# Side-chain preferences of an antibody Fv against a colicin D immunity domain

An aspartate sits on a helix of the target, a colicin D immunity protein domain-containing protein, with a phenylalanine on one side and a leucine on the other. This meeting of charge and hydrophobic surface marks the site examined here.

Target sequence: MSIDLINLAKSAAKKEITADDFETKFFEGWRLEGESGVLAKDSKNIADCLYVIFDLAERYTSHPDRESYELDERALRAELEKALKNHGFL

Starting Fv: VH: QVQLVQSGAEVKKPGASVKVSCKASGYSFLLSYIHWVRQAPGQGLEWMGYINFLFDFSKYAQNFQDRVTMTRDTSISTAYMELSRLRSDDTAVYYCARGVHLGMEYYGLAYWGQGTTVTVSS VL: DIVMSQSPSSLSASVGDRVTITCKSSQSLYSSRLLKNRLAWYQQKPGKSPKLLIYWASTRASGVPDRFSGSGSGTDFTLTISSLQPEDFATYYCQQYSKPVTFGQGTKLEIK

Co-folded model of the target and the binder:
């Protein structure tokens, strides 16, 4: 189950890990779960939430020259919190 | 099977606005990004922007930033693109397109509407 | 914006030929997050909507014949058609989706 990725996003939203640490660990976990077939076994609610989180993580950048569609650390945490609340994980 | 059905051809005068619709059928689009791409006669593909259906946020190409608005109505599975202050060089076919999404399959525009011809002439 | 440059602008070839089309980006399209290049190829015939051929630089979309292949990394990418068929005469576009989307100007492939 991809609940480990949900828990990682919760940690990032709660400021328990940095946005850079979240980014690194989330994509590592996503690749591992994709390769092992774990992502394919998720419930619809978990899968839908992870889709939103993946989109947020991909638009995150630590660089100050970010585009308007890109997220800094503050915006990433706010959007992660919204996604988790909307799917019943916070 | 995903189908994207667009509104019909439009003829407009310079200075007017046009609003093109794109209705998804055969699929729930809650997890979709809907992209808008145009093609002037004899020219290449030009990306205009996208809208995220779930959270109702958009990203516009720089050239269209002040003239384009992308919206959606989730109750009827429909995305809209509105282009204002039309000029003759806005004459083009306007496409909506949707990427297949989940994990590694997110970034290809696999599903395209049939196109909407917009003609801007005096 | 990331500029995408295709080469050649047009190309004449015969059925059975091997054809290559190149695409260069002004910035790297490689994602260390995803270990993939954010590059797609499309085929478009006159009066028709574009058809996705390749995404992630080298992954064929569903239903695309295996004579179509993509290769390259970073800033340099190639679409190859190993043995042209009559239905392959079309215009081909590369597309980056790293920041956020730009198309190449297209390559028109014509019958010789």
């Amino acid at each position: 189950m991809s609940i480990d990725l949900i828990n990682l996003a919760k940690s990032a939203a709660k400021k328990e890990i940095t946005a850079d640490d979240f980014e690194t660990k989330f994509f590592e976990g996503w690749r591992l779960e994709g390769e092992s077939g774990v992502l394919a076994k998720d419930s619809k609610n978990i899968a839908d939430c992870l889709y939103v989180i993946f989109d947020l993580a991909e638009r995150y950048t630590s660089h100050p020259d970010r585009e308007s569609y890109e997220l800094d650390e503050r915006a990433l945490r706010a959007e992660l919190e919204k996604a988790l609340k909307n799917h019943g994980f916070l | 099977q995903v189908q994207l059905v667009q509104s019909g051809a439009e003829v407009k005068k310079p200075g007017a606005s046009v609003k093109v619709s794109c209705k998804a059928s055969g699929y729930s689009f809650l997890l979709s990004y809907i992209h808008w791409v145009r093609q002037a006669p004899g020219q290449g593909l030009e990306w205009m922007g996208y809208i995220n259906f779930l959270f109702d946020f958009s990203k516009y190409a720089q050239n269209f930033q002040d003239r384009v608005t992308m919206t959606r109505d989730t109750s009827i599975s429909t995305a809209y693109m509105e282009l204002s202050r039309l000029r003759s060089d806005d004459t083009a076919v306007y496409y909506c397109a949707r990427g297949v999404h989940l994990g590694m399959e997110y970034y290809g525009l696999a599903y395209w509407g049939q196109g909407t011809t917009v003609t801007v002439s005096s | 914006d990331i500029v995408m440059s295709q080469s050649p602008s047009s190309l004449s070839a015969s059925v059975g030929d091997r054809v290559t089309i190149t695409c260069k980006s002004s910035q790297s399209l490689y994602s260390s997050r995803l270990l993939k290049n954010r590059l797609a190829w499309y085929q478009q015939k006159p009066g028709k909507s574009p058809k996705l051929l390749i995404y992630w630089a080298s992954t064929r979309a569903s239903g695309v014949p295996d004579r179509f292949s993509g290769s390259g990394s970073g800033t340099d990418f190639t679409l190859t058609i190993s043995s042209l068929q009559p239905e392959d005469f079309a215009t081909y576009y590369c597309q980056q989706y790293s920041k956020p989307v730009t198309f190449g100007q297209g390559t028109k492939l014509e019958i010789k």

The structures and all effects on binding come from a prediction model, so they are plausible estimates and not measurements. Numbering runs sequentially along each chain. Binder residues are labelled VH or VL, and all others belong to the target. The starting Fv has no reliably modelled pose, and each mutant is built on, and compared with, the best design so far.

## 1. VH 28 and 103, VL 100

Changing VH S to N at position 28, VH G to M at position 103 and VL P to G at position 100 is predicted to be advantageous. A credible pose appears, with VH M103 in CDR-H3 lying against W30, L39, L50 and Y51. VH N28 grazes K44 and D48, while VL G100 makes no lasting contact. Methionine suits such a hydrophobic patch, although its contribution is not isolated. All three changes are carried forward.

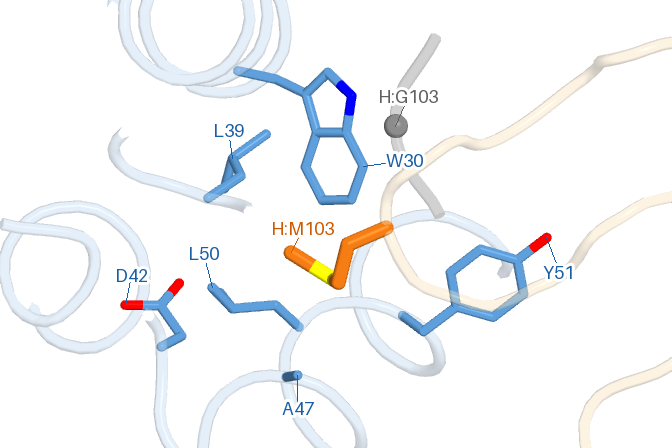
VH G to M at position 103, with the old residue in gray overlaid on the new pose, the new side chain in orange, and target residues including W30, L39, L50 and Y51 in blue. Throughout, dashed lines are the polar contacts of just the one model drawn; the text follows the consensus of the predictions, so the two can differ.

## 2. VH 100, 101 and 103

Three VH changes, V to Y at position 100, H to F at position 101 and M to V at position 103, are predicted to be tolerated, with no net effect. VH position 100 stays clear of the target, VH position 101 still brushes Y51, and valine loses the methionine's packing. That packing may be dispensable or offset by the other changes. The mutant is not retained.

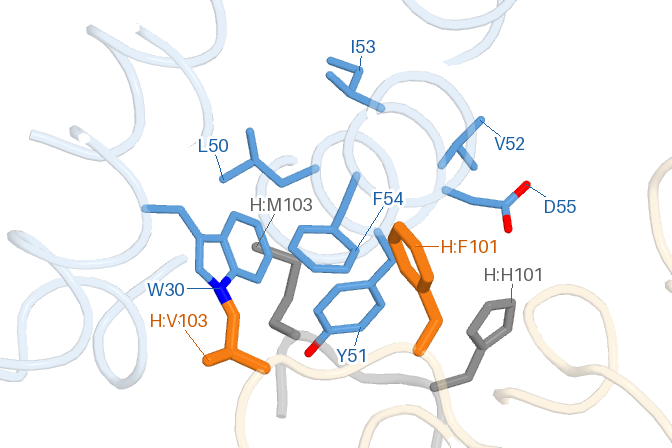
VH M to V at position 103 and H to F at position 101, overlaid near W30, L50 and Y51.

## 3. VH 53

In CDR-H2, VH F to V at position 53 is predicted to be strongly advantageous. Neither side chain holds a contact with the target, but neighbouring VH N52 gains a hydrogen bond to D55, the helix's aspartate. The smaller residue may let the loop settle more favorably. This mutant becomes the best design so far.

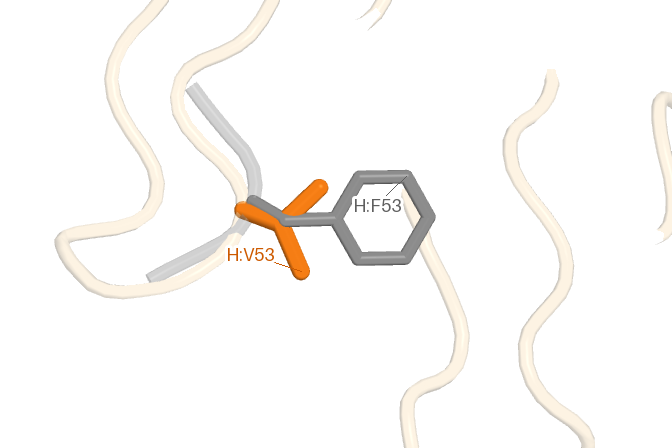
VH F to V at position 53, with no target residue near enough to draw.

## 4. VH 33, 54 and 105

Combining VH Y to A at position 33, L to W at position 54 and E to G at position 105 is predicted to be damaging. Alanine gives up the tyrosine's packing and hydrogen bond with D55. VH W54 keeps V52 and adds H87, VH F55 gains contact with D55, and glycine removes a negative charge near E58. Losing the tyrosine plausibly outweighs these gains, though the changes cannot be separated.

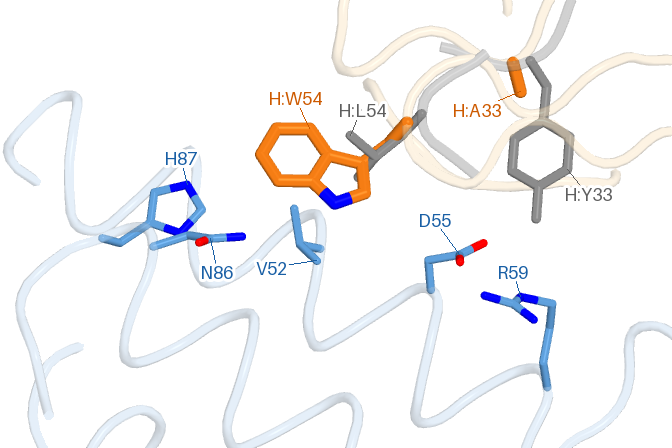
VH L to W at position 54 and Y to A at position 33, near V52, D55 and H87.

## 5. VH 104 and 105, VL 33

The mutant with VH M to K at position 104, VH E to Y at position 105 and VL R to K at position 33 is predicted to be severely damaging. VH K104 retains W30 but loses F54, and VH Y105 finds no steady partner. VL K33 keeps the salt bridge to E23 but loses hydrogen bonds with R31 and E58. The pose shifts and VH N52 releases D55, so the harm may have several sources.

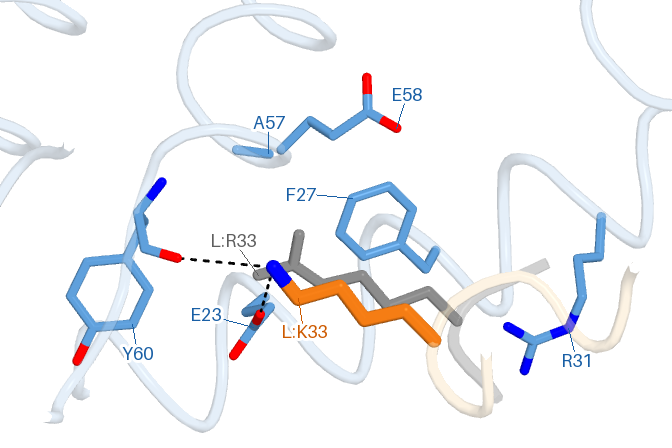
VL R to K at position 33, among E23, F27, R31, E58 and Y60.

## 6. VH 57

Adding a hydroxyl, through VH F to Y at position 57, is predicted to be highly damaging. Both rings rest on R59 and Y69, and tyrosine even adds a hydrogen bond to R59. The contacts do not explain the penalty.

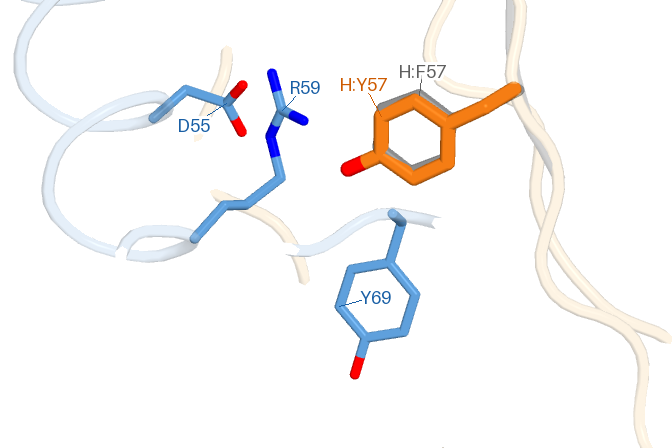
VH F to Y at position 57, beside D55, R59 and Y69.

## 7. VH 55

VH F to L at position 55 is predicted to be severely damaging. Phenylalanine covers V52 and L56, whereas leucine only skims R59, and the bond from VH N52 to D55 disappears. The ring may both fill this hydrophobic patch and steady its own loop.

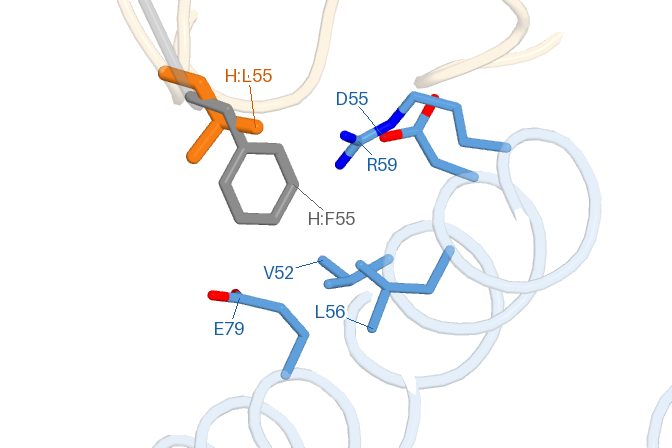
VH F to L at position 55, near V52, D55, L56 and R59.

## 8. VH 52, 105 and 107

Together, VH N to V at position 52, E to D at position 105 and Y to L at position 107 are predicted to be severely damaging. The Fv can no longer be placed reliably, so its new contacts are unknown. Valine cannot reproduce the asparagine side chain's hydrogen bond to D55, which is one possible cause.

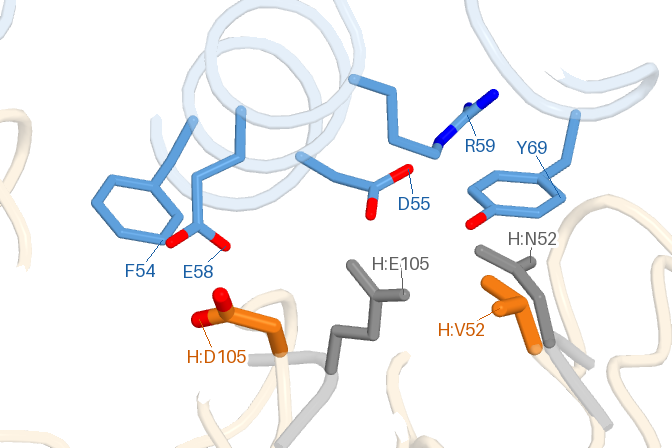
VH N to V at position 52 and E to D at position 105, laid onto the earlier pose near D55 and E58.

## 9. VL 35

In CDR-L1, VL L to G at position 35 is predicted to be damaging. Packing against R31 dwindles to a light touch, and VL R33 loses its bond to the Y60 backbone. Leucine probably offers the long arginine side chain a supporting surface, and glycine may also loosen the loop.

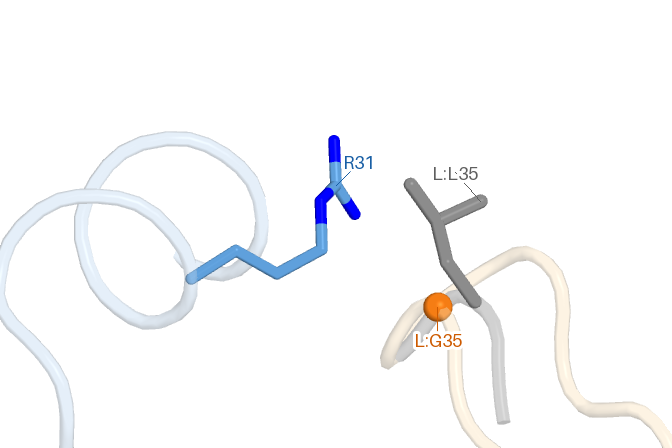
VL L to G at position 35, beside R31.

## 10. VH 55

The change of VH F to M at position 55 is predicted to be damaging. Close contact with V52 and L56 gives way to glancing contacts with L56, R59 and E79. Methionine costs less than leucine, but both results suggest that hydrophobicity cannot replace the ring's shape.

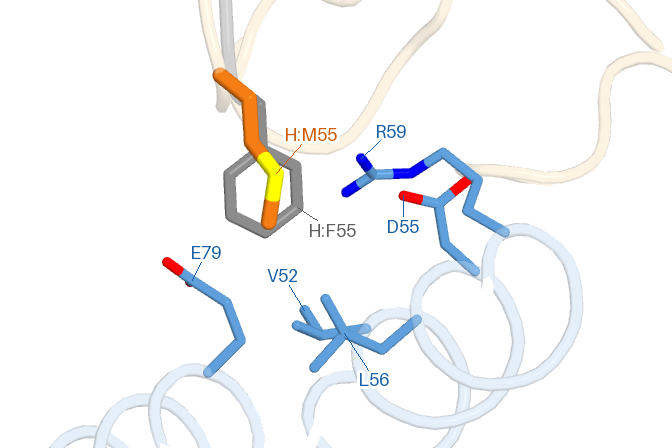
VH F to M at position 55, near V52, L56, R59 and E79.

## 11. VH 57

VH F to E at position 57 is predicted to be highly damaging, and no dependable pose remains. Although glutamate could in principle pair with R59, it lacks the flat face that phenylalanine presents to R59 and Y69. Given the tyrosine result, the preference seems specific to a nonpolar ring.

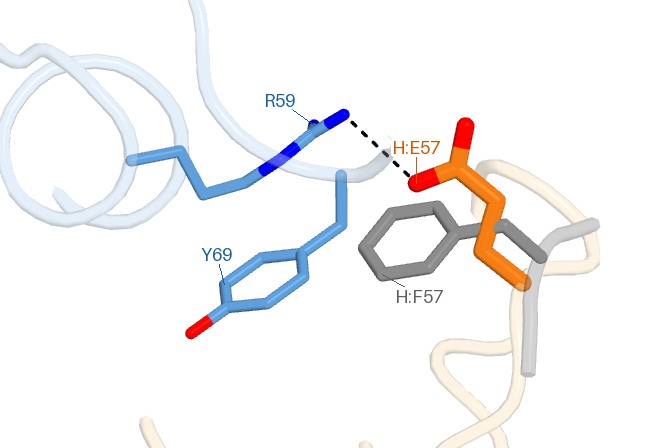
VH F to E at position 57, with R59 and Y69.

## 12. VH 52

Exchanging an amide for an acid, VH N to D at position 52, is predicted to be severely damaging. The hydrogen bond to D55 is replaced by two neighbouring negative charges, which probably repel. VH M103 also loses Y51 and VL L34 loses F54. New packing and a hydrogen bond between VH Y107 and E58 do not compensate.

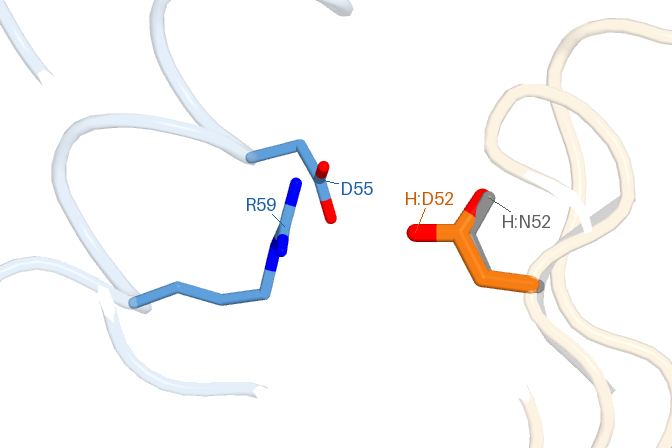
VH N to D at position 52, near D55 and R59.

## 13. VH 28, 103 and 104

A mutant carrying VH N to H at position 28, M to N at position 103 and M to W at position 104 is predicted to be damaging. VH H28 still grazes K44 and D48. VH M103 lies on Y51 and D55 in the best design so far, whereas asparagine merely brushes W30. VH W104 keeps W30 but trades F54 for L39 and L50. Poorer coverage of the helix around D55 may be responsible, though no single change can be blamed.

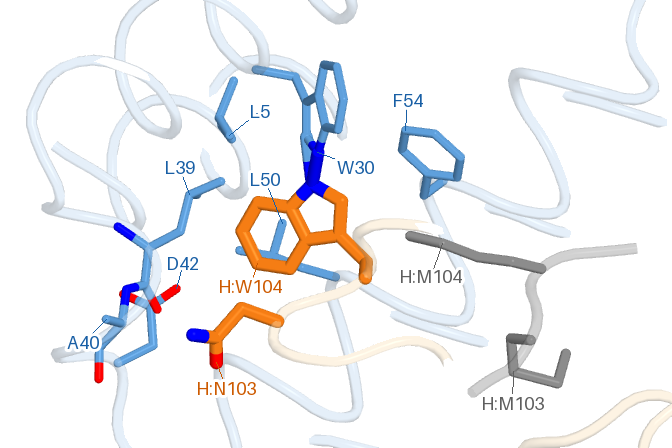
VH M to W at position 104 and M to N at position 103, overlaid near W30, L39, L50 and F54.

## 14. VH 101

VH H to N at position 101 is predicted to be tolerated and essentially neutral. Histidine has no persistent contact and asparagine only just reaches Y51, as befits a peripheral position. Histidine is retained.

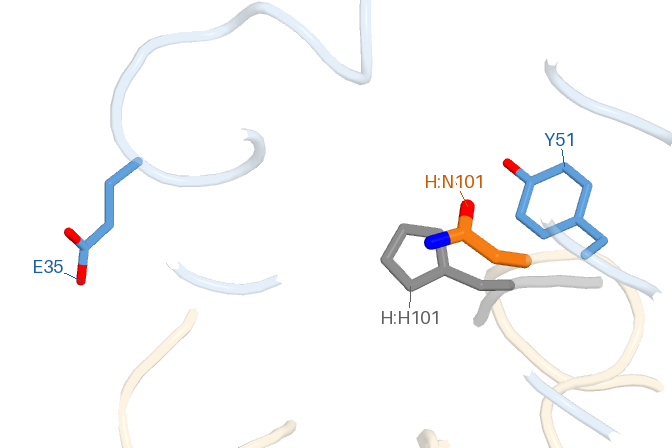
VH H to N at position 101, near E35 and Y51.

## 15. VL 33

Changing VL R to N at position 33 is predicted to be damaging. Asparagine preserves packing on F27 and the backbone hydrogen bond to R31. However, the salt bridge to E23 becomes a plain hydrogen bond, and the bonds to the E58 and Y60 backbones vanish. Spanning these partners seems to require arginine's length and branched, charged tip.

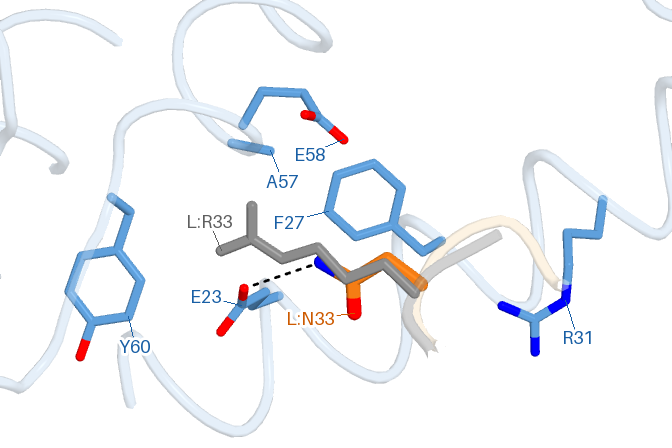
VL R to N at position 33, among E23, F27, R31, E58 and Y60.

## 16. VH 107

In CDR-H3, VH Y to Q at position 107 is predicted to be advantageous. Neither residue steadily engages the target. VH E105 gains a backbone hydrogen bond to E58, while VL R33 loses its bond to Y60 and VL L34 leaves F54. The benefit is presumably indirect, perhaps through an adjustment of the loop. The change is kept.

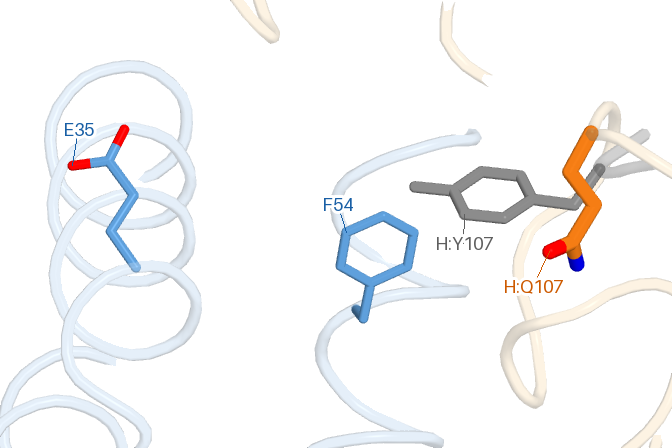
VH Y to Q at position 107, near E35 and F54.

## The resulting design and the target's preferences

Mutant 16 is the best design overall. It differs from the start by VH N28, VH V53, VH M103, VH Q107 and VL G100, a combination predicted to be strongly advantageous, and its interface is modelled with confidence.

Final Fv: VH: QVQLVQSGAEVKKPGASVKVSCKASGYNFLLSYIHWVRQAPGQGLEWMGYINVLFDFSKYAQNFQDRVTMTRDTSISTAYMELSRLRSDDTAVYYCARGVHLMMEYQGLAYWGQGTTVTVSS VL: DIVMSQSPSSLSASVGDRVTITCKSSQSLYSSRLLKNRLAWYQQKPGKSPKLLIYWASTRASGVPDRFSGSGSGTDFTLTISSLQPEDFATYYCQQYSKGVTFGQGTKLEIK

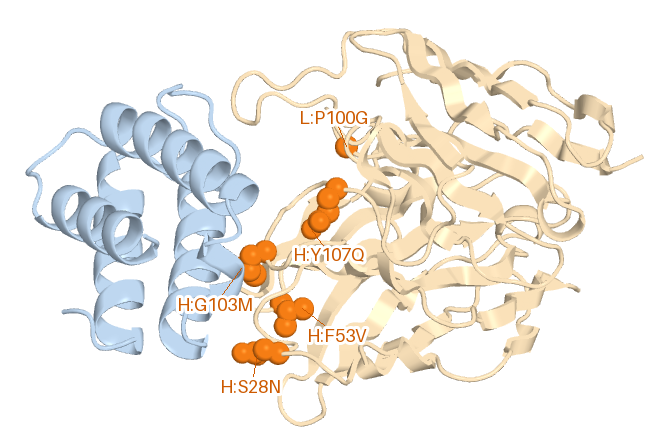
The whole final complex, with the target in pale blue, the binder in pale orange and the side chains that differ from the start as orange spheres.

The predictions favor a binder that meets D55 with neutral hydrogen-bond donors, VH N52 and probably VH Y33, and covers the surrounding helix with nonpolar side chains. Phenylalanine is preferred at VH 55, against L56, and at VH 57, against R59 and Y69. Leucines at VH 31, 54 and 102 and methionines at VH 103 and 104 complete this cover, although their individual importance is untested. On the VL side, arginine at position 33 links E23, F27 and E58, and leucine at position 35 supports R31.

Away from direct contact, the predictions favor valine at VH 53 and glutamine at VH 107 over the aromatic residues they replace. They disfavor an acid at VH 52, leucine or methionine at VH 55, a hydroxyl or negative charge at VH 57, and shorter side chains at VL 33 and 35.